# Side-chain swaps in a nanobody against a UPF0033 domain

The target is a UPF0033 domain-containing protein from Alphaproteobacteria.

Target sequence: MQKKIMNIINLSGEVCPMTFVKTRLAIEKINYGERIKVIFDSSEAEVNVPRSLKELNHKIIEINKLDQNNFYIIIEK

Starting nanobody, numbered sequentially along the chain: QVQLVESGGGLVQAGGTLKLSCAASGSTDGIFNMAWYRQAPGKQRELVASINNNVPNRYADSVKGRFTISKDNAENTLYLRMNSLKPEDTAVYYCKALYDYYDRVELYWGQGTQVTVSS

Backbone model:
């Protein structure tokens, strides 16, 4: 059995602004220095979520595009 | 590597029922989410339903109460039972899997199966 060290939050099916709202909520639930991986299926979120995270000084580790509309962001508190 | 093969599509009268299948093969142990999406001509591909392991976690509002997502772990097969079908359900239906490799997520799509609902 493989244990997952990093939390995965799947927000597929969510639309703005709930994509960002739920991302912020997930960050609030983790400890300082911990990471989460957040998955999205909206191209609108690909522009809006990283911008909003940067405006609030959240630390983005990676943004990885999976296909045209699917991507994930790794965020550290 | 994960391979996804959909089946069960076809032509059906409005009010009818279909059951779609998506057989997953290959290295399937890391799959943590599977979903059905659909794409009608000229439209964006949209989420229909998703399942985390064996627990349904989301249905599109347009199909809620009519469609049921389920998974058979022994066969690694995802299902979509579609009741009370409407012409607006006409689309190519795609199976999607999300796989956790620890350091990255991978996404896999099936080839799609056509569902056509006549009035």
């Amino acid at each position: 059995m493989q244990k997952k060290i990093m939390n995965i939050i799947n927000l597929s099916g969510e639309v703005c602004p709930m994509t960002f709202v739920k991302t912020r909520l997930a960050i609030e639930k983790i400890n300082y220095g911990e990471r989460i991986k957040v998955i999205f299926d909206s191209s609108e979120a690909e522009v809006n979520v990283p911008r909003s995270l940067k405006e609030l000084n959240h630390k983005i580790i990676e943004i990885n595009k999976l296909d045209q509309n699917n991507f994930y962001i790794i965020i550290e508190k | 590597q994960v391979q996804l093969v959909e089946s069960g599509g076809g032509l059906v009268q409005a009010g009818g029922t279909l059951k779609l299948s998506c057989a997953a093969s290959g290295s399937t142990d890391g799959i943590f989410n599977m979903a059905w999406y659909r794409q009608a001509p000229g439209k964006q591909r949209e989420l229909v339903a998703s399942i985390n392991n064996n627990v349904p976690n989301r249905y599109a509002d347009s199909v809620k109460g009519r469609f049921t997502i389920s998974k058979d772990n022994a066969e690694n097969t995802l299902y979509l039972r579609m009741n009370s079908l409407k012409p607006e359900d006409t689309a190519v239906y795609y199976c999607k899997a999300l796989y956790d490799y620890y350091d990255r997520v991978e996404l896999y799509w099936g080839q799609g199966t056509q569902v056509t609902v006549s009035s």

Nothing here is measured in a lab: both the structures and the effect of each swap are computed predictions.

## The CDR2 side

What's the verdict on lysine in place of the binder's Arg58, which lies against the target's Gly13, hydrogen-bonds to its backbone and forms a salt bridge with Glu14?

Neutral: predicted binding is about the same, and the parent sequence, the best design so far, stays. Lysine loses the hydrogen bond but keeps the other contacts, so either positive side chain seems to serve here.

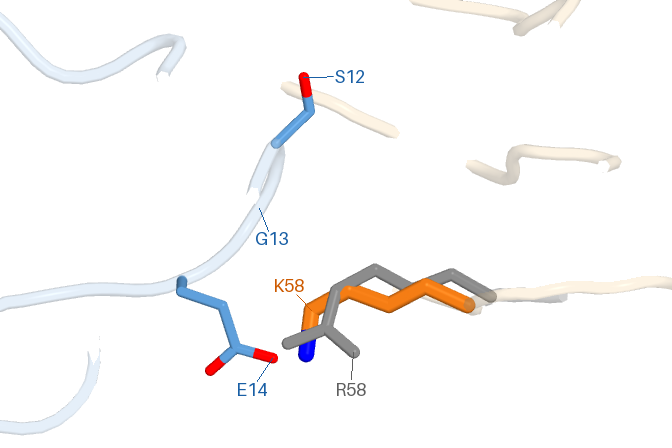
Lysine (orange, new) in place of Arg58 (gray, old), with the target's Ser12, Gly13 and Glu14 in blue. In every panel, a dashed line is a polar contact in that particular model; the text goes by what most predictions agree on, which may be fewer bonds.

Compared with the parent sequence, is binding improved by glutamate in place of Val55, a CDR2 residue with no lasting target contact?

Yes, predicted binding improves, and Glu55 is carried forward. It makes no lasting contact either, but the binder's Tyr37 now packs against the target's Asp41, and the binder's Asn52 hydrogen-bonds to the target's Asn10. The benefit may be indirect, through how the loop sits.

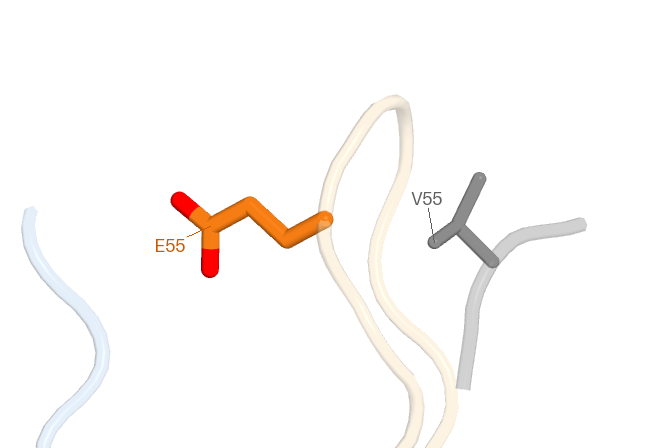
Glutamate in place of Val55, with the old binder laid onto the new pose and no target residue near enough to draw.

## CDR3 and its neighbours

How is affinity affected by valine in place of Asn33, glycine in place of Tyr102 and valine in place of Leu107? In CDR1, Asn33 grazes the target's Asn10. In CDR3, Tyr102 rests on the target's Lys3 and bonds through its backbone to Lys37, while Leu107 packs against the target's Leu66 and Asn70.

Predicted affinity falls sharply, and no reliable pose emerges. Glycine may loosen the loop and valine may have too little reach at 107, but the three effects cannot be separated.

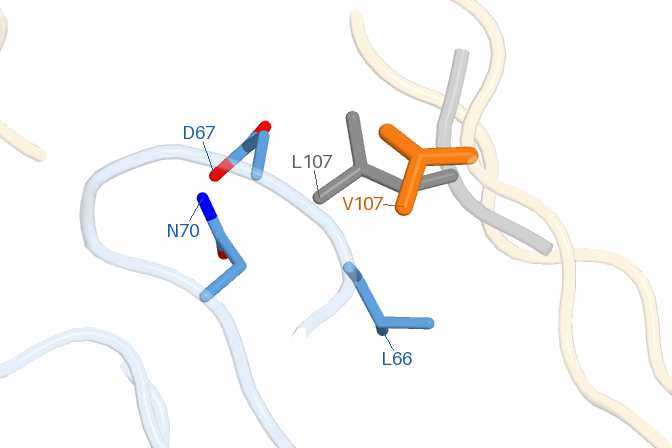
Valine in place of Leu107, by the target's Leu66, Asp67 and Asn70.

How does asparagine alone fare in place of Leu107, which covers the target's Leu66 and Asn70?

Unfavourably, with much weaker predicted binding. Asn107 hydrogen-bonds to the target's Asp67 but gives up leucine's packing. The binder's Val105 gains contact with the target's Lys37, while the binder's Tyr37 and Leu47 stop packing on the target's Asp41 and Gly13. A polar bond appears to be poor compensation for nonpolar cover over Leu66.

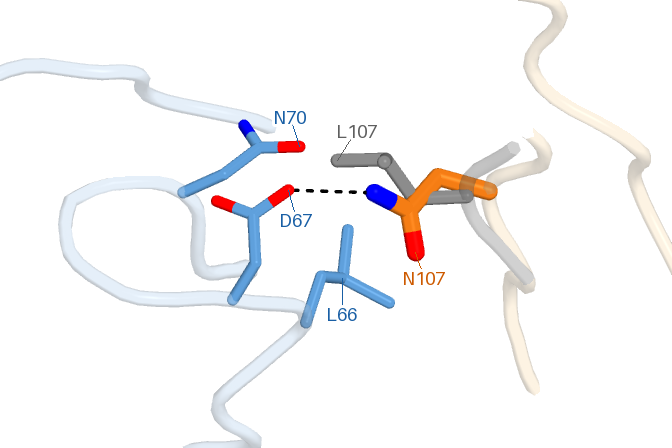
Asparagine in place of Leu107, with the target's Leu66, Asp67 and Asn70.

Is the parent sequence improved by histidine in place of Asp100, lysine in place of Arg104 and lysine in place of Leu107? Asp100 touches the target's Ile8 and forms a salt bridge with Lys37, Arg104 brushes the target's Lys37 and Tyr72, and Leu107 sits on its Leu66 and Asn70.

No, predicted binding declines steeply, with no dependable pose. Putting a charge on the nonpolar Leu66 is one plausible cause, though the other swaps may contribute.

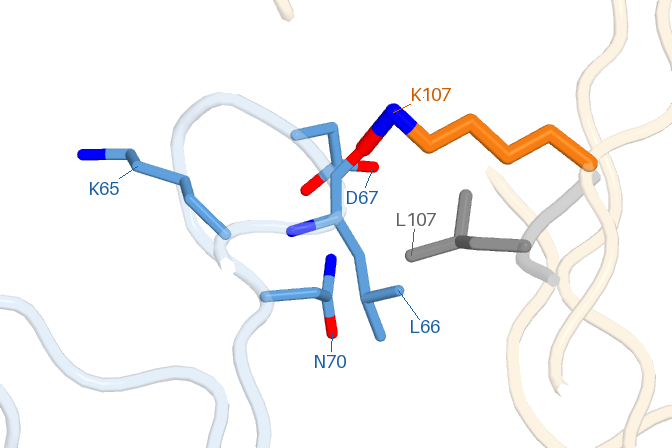
Lysine in place of Leu107, near the target's Lys65, Leu66, Asp67 and Asn70.

What happens to affinity with tryptophan in place of Lys96, which hydrogen-bonds to the target's Asn70 from the base of CDR3?

It is predicted to drop heavily, and the complex cannot be placed with confidence. A broad, rigid ring probably cannot fit or bond as the slender lysine does.

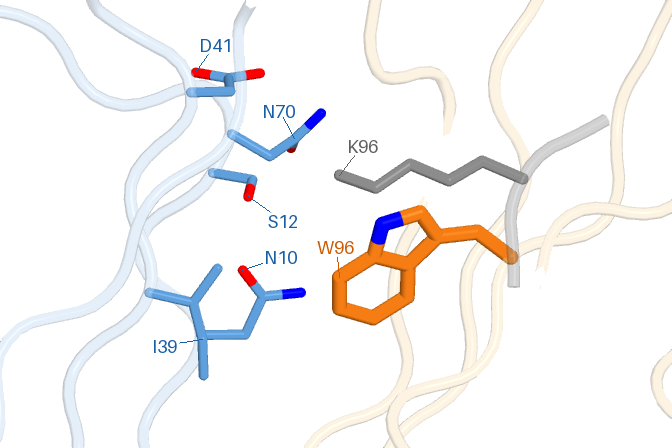
Tryptophan in place of Lys96, among the target's Asn10, Ser12, Ile39, Asp41 and Asn70.

What's the verdict on isoleucine in place of Tyr102, which leans on the target's Lys3 and makes a backbone hydrogen bond to Lys37?

Neutral: computed binding is essentially unchanged, so tyrosine stays. The backbone bond survives, and the binder's Asp103 takes over the target's Lys3, adding a salt bridge, while the binder's Leu47 leaves the target's Gly13. The aromatic ring seems dispensable.

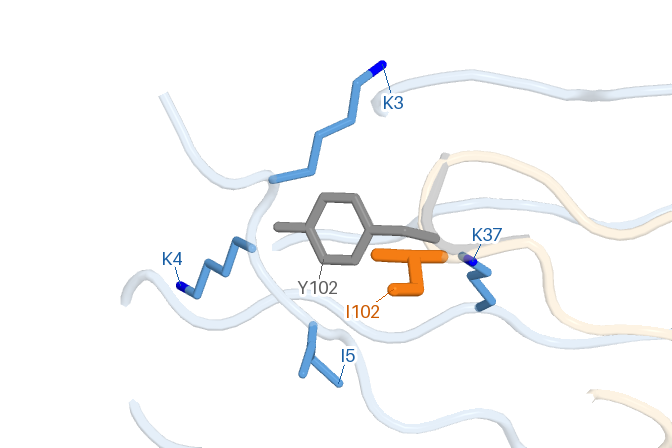
Isoleucine in place of Tyr102, with the target's Lys3, Lys4, Ile5 and Lys37.

## CDR2 and the target's Glu14 loop

With Glu55 present, does lysine in place of Arg58 improve on the parent sequence? Arginine now packs against the target's Glu14 and forms a salt bridge with it, but also lies near the target's positive Lys22.

Yes, predicted binding improves, and Lys58 is kept. It holds the salt bridge, hydrogen-bonds to the backbone of the target's Ser12 and no longer has the close approach to Lys22. Relief of that repulsion may explain why a swap that was neutral earlier helps in this setting.

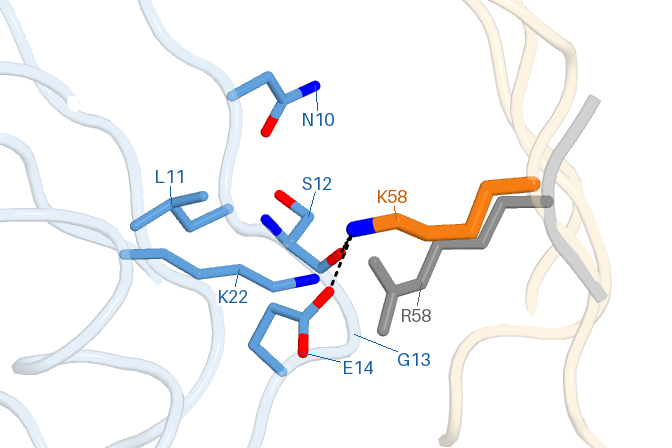
Lysine in place of Arg58, with the target's Asn10 to Glu14 and Lys22.

## CDR3 and CDR1 on the target's strands

What is the effect on affinity of isoleucine in place of Tyr101 and asparagine in place of both Val105 and Leu107? Tyr101 has no stable contact. Val105 packs against the target's Lys37 and Tyr72, with a backbone bond to the latter, and Leu107 meets the target's Leu66 and Asn70.

Predicted affinity decreases greatly, leaving no trustworthy pose. Two nonpolar contact residues turn polar together. Asn107 was already damaging alone, so little can be concluded about the other swaps.

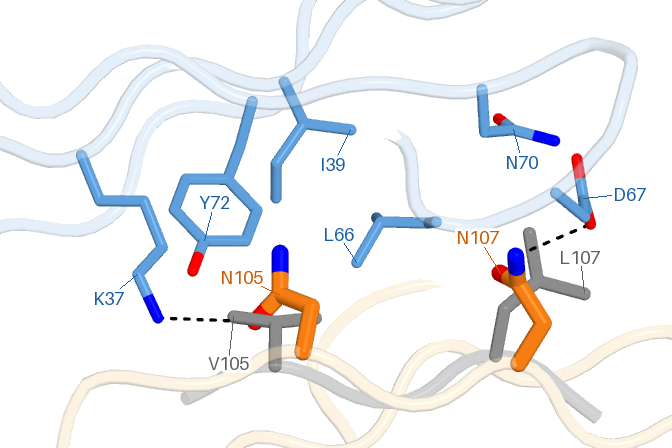
Asparagine in place of Val105 and Leu107, with the target's Lys37, Ile39, Leu66, Asp67, Asn70 and Tyr72.

How does leucine fare in place of Asp100, which lies on the target's Ile8 and forms a salt bridge with Lys37?

Favourably: modelled binding improves, and Leu100 joins the parent sequence. The salt bridge goes, the packing on Ile8 remains, and the binder's Asp103 gains a backbone hydrogen bond to the target's Lys37. Leucine is likely a better neighbour for isoleucine than a carboxylate, and an exposed salt bridge is often worth little.

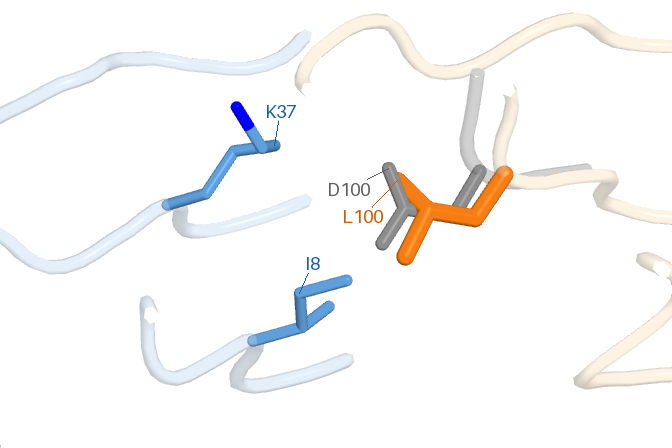
Leucine in place of Asp100, with the target's Ile8 and Lys37.

Does proline in place of Leu107, the binder's contact with the target's Leu66 and Asn70, bind better than the parent sequence?

No, predicted binding is far weaker, and no convincing pose is found. Proline is nonpolar, but it is short and constrains the backbone, so this position probably needs leucine's shape as well as its oily character.

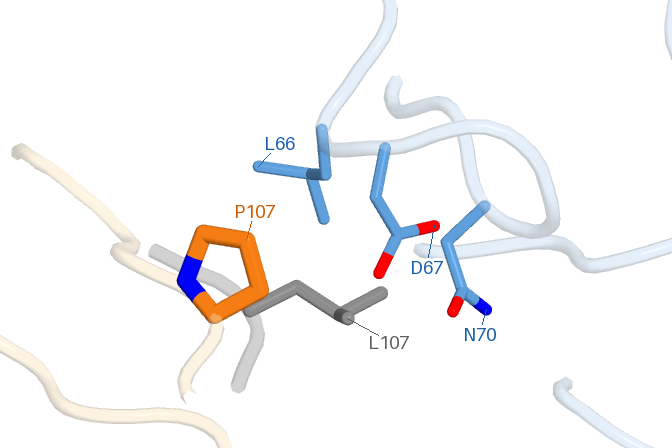
Proline in place of Leu107, beside the target's Leu66, Asp67 and Asn70.

How does affinity respond to leucine in place of Phe32, the CDR1 residue resting on the target's Ile8 and Ile39?

It decreases sharply in the prediction, and the pose becomes uncertain. The smaller leucine may be unable to span both isoleucines as the flat ring does.

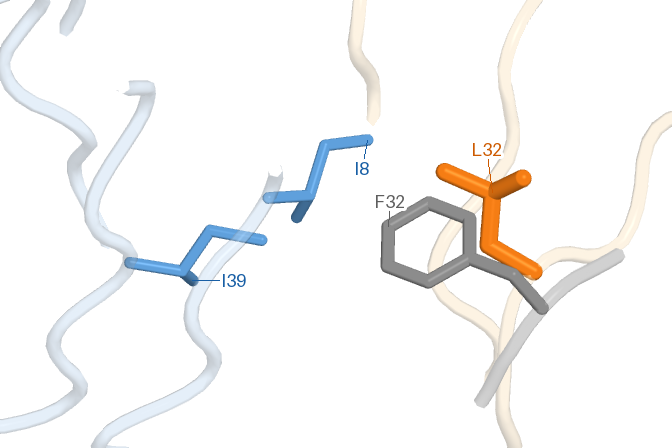
Leucine in place of Phe32, with the variant laid onto the earlier design's pose near the target's Ile8 and Ile39.

## Around CDR2 and CDR3

What's the verdict on serine in place of Asn53 and glycine in place of Asn54 in CDR2, together with arginine in place of Tyr99 in CDR3? None of the old residues holds a steady target contact.

Favourable: predicted binding improves, and all three are carried forward. Ser53 packs against the target's Met1 and hydrogen-bonds to the backbone of Lys3. Gly54 skims the target's Gln2 to Lys4, while Arg99 still has no regular partner.

The binder's Phe32 and Asn52 also gain packing on the target's Ile5 and Asn10 respectively, though the binder's Val105 loses its contact with the target's Lys37. Smaller side chains may let CDR2 approach the target's N-terminus, but no swap can be credited alone.

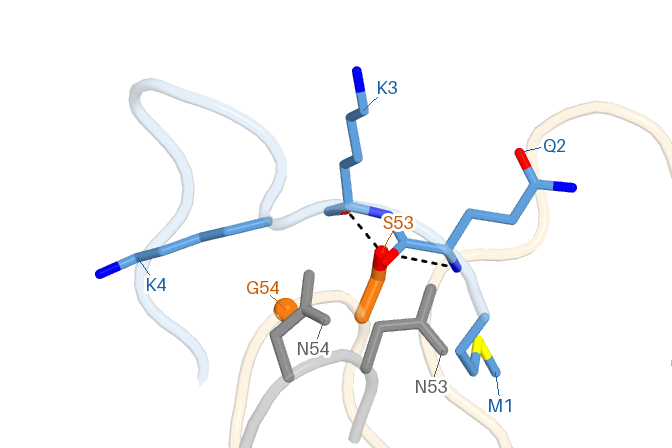
Serine in place of Asn53 and glycine in place of Asn54, with the target's Met1, Gln2, Lys3 and Lys4.

Is binding better than the parent sequence's with tyrosine in place of Lys96, the hydrogen-bond partner of the target's Asn70?

No, it is predicted to decline severely, without a credible pose. As with tryptophan, an uncharged ring seems a poor substitute for a flexible chain ending in an amine.

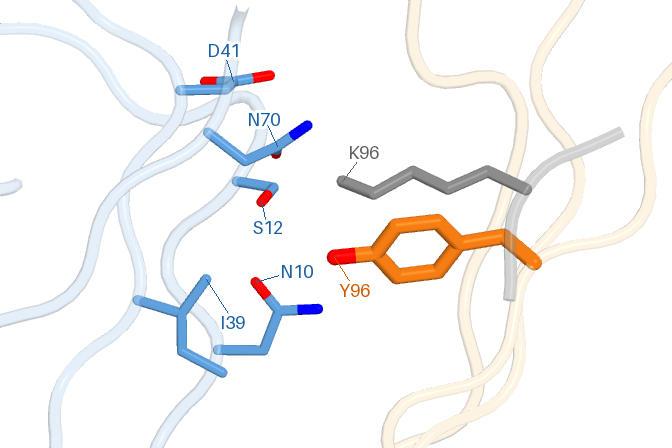
Tyrosine in place of Lys96, among the target's Asn10, Ser12, Ile39, Asp41 and Asn70.

What does valine in place of Lys58 do to affinity, given that lysine bonds to the target's Ser12 backbone and pairs with Glu14?

Predicted affinity decreases. Valine keeps no steady contact, presumably because it is short and uncharged. The binder's Phe32 and Asn52 also lose their packing on the target's Ile5 and Asn10, and the binder's Ser53 loses its bond to the target's Lys3.

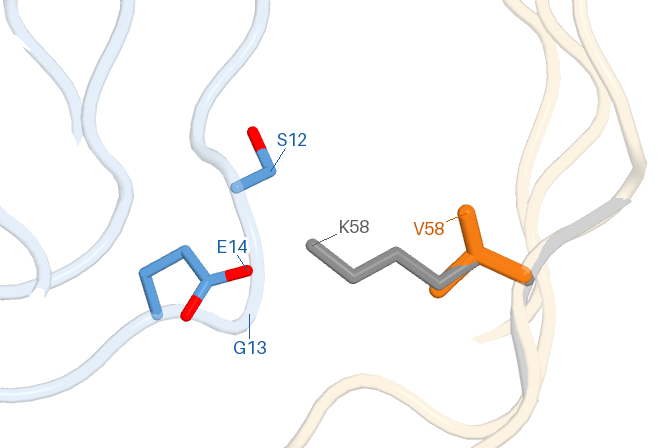
Valine in place of Lys58, with the target's Ser12, Gly13 and Glu14.

What's the verdict on phenylalanine in place of both Asn33 and Leu100, with histidine in place of Leu107? Asn33 lightly touches the target's Met1 and Asn10, Leu100 lies on its Ile8, and Leu107 on its Leu66 and Asn70.

Unfavourable, with far weaker predicted binding and no settled pose. Three new rings may crowd the interface, although losing Leu107 could be enough by itself.

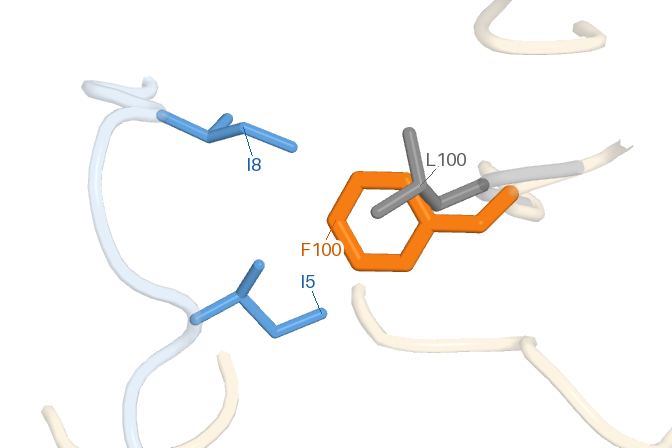
Phenylalanine in place of Leu100, with the variant laid onto the earlier design's pose near the target's Ile5 and Ile8.

Does isoleucine in place of Lys58, the partner of the target's Ser12 and Glu14, improve on the parent sequence?

No, computed binding declines. Isoleucine finds no lasting contact, the binder's Asn52 stops packing on the target's Asn10, and the binder's Ser53 bond to the target's Lys3 is lost. Together with valine, this suggests that the position needs length and positive charge.

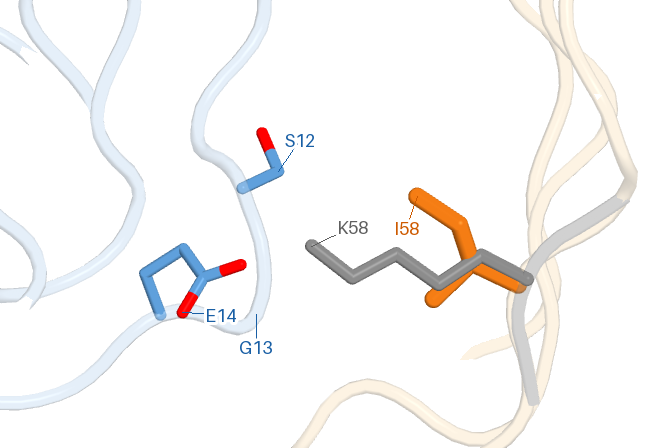
Isoleucine in place of Lys58, with the target's Ser12, Gly13 and Glu14.

## The whole interface

The best design carries Ser53, Gly54, Glu55, Lys58, Arg99 and Leu100. It is predicted to bind far better than the starting nanobody, and its modelled interface is confident.

Final sequence: QVQLVESGGGLVQAGGTLKLSCAASGSTDGIFNMAWYRQAPGKQRELVASINSGEPNKYADSVKGRFTISKDNAENTLYLRMNSLKPEDTAVYYCKALRLYYDRVELYWGQGTQVTVSS

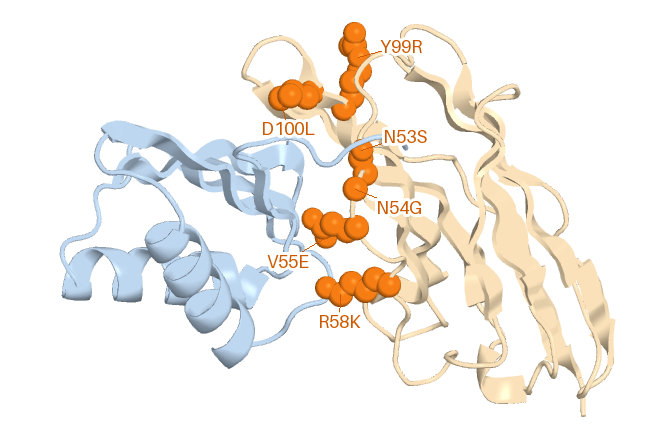
The final complex, with the target pale blue, the binder pale orange and the side chains that differ from the start as orange spheres.

What does this target want from a binder?

The predictions favor nonpolar cover on its strands: the binder's Phe32 over the target's Ile5, Ile8 and Ile39, leucine at 100 on Ile8, and leucine at 107 on Leu66 and Asn70. The binder's Leu98 and Val105 add packing on the target's Ile39, and Val105 also meets Tyr72, though neither was changed alone.

Around that patch they favor flexible, positive side chains, with Lys96 reaching the target's Asn70 and Lys58 reaching its Ser12 and Glu14. The framework's Tyr37 and Trp109 hydrogen-bond to the target's Asp41 and Asp67. Small residues at 53 and 54 appear to suit the target's N-terminus, with the caveat that they arrived alongside Arg99, and Glu55 helps without a steady contact.

They argue against aromatic rings at 96, branched nonpolar residues at 58, shrinking Phe32 to leucine, and replacing Leu107 with a polar residue or proline.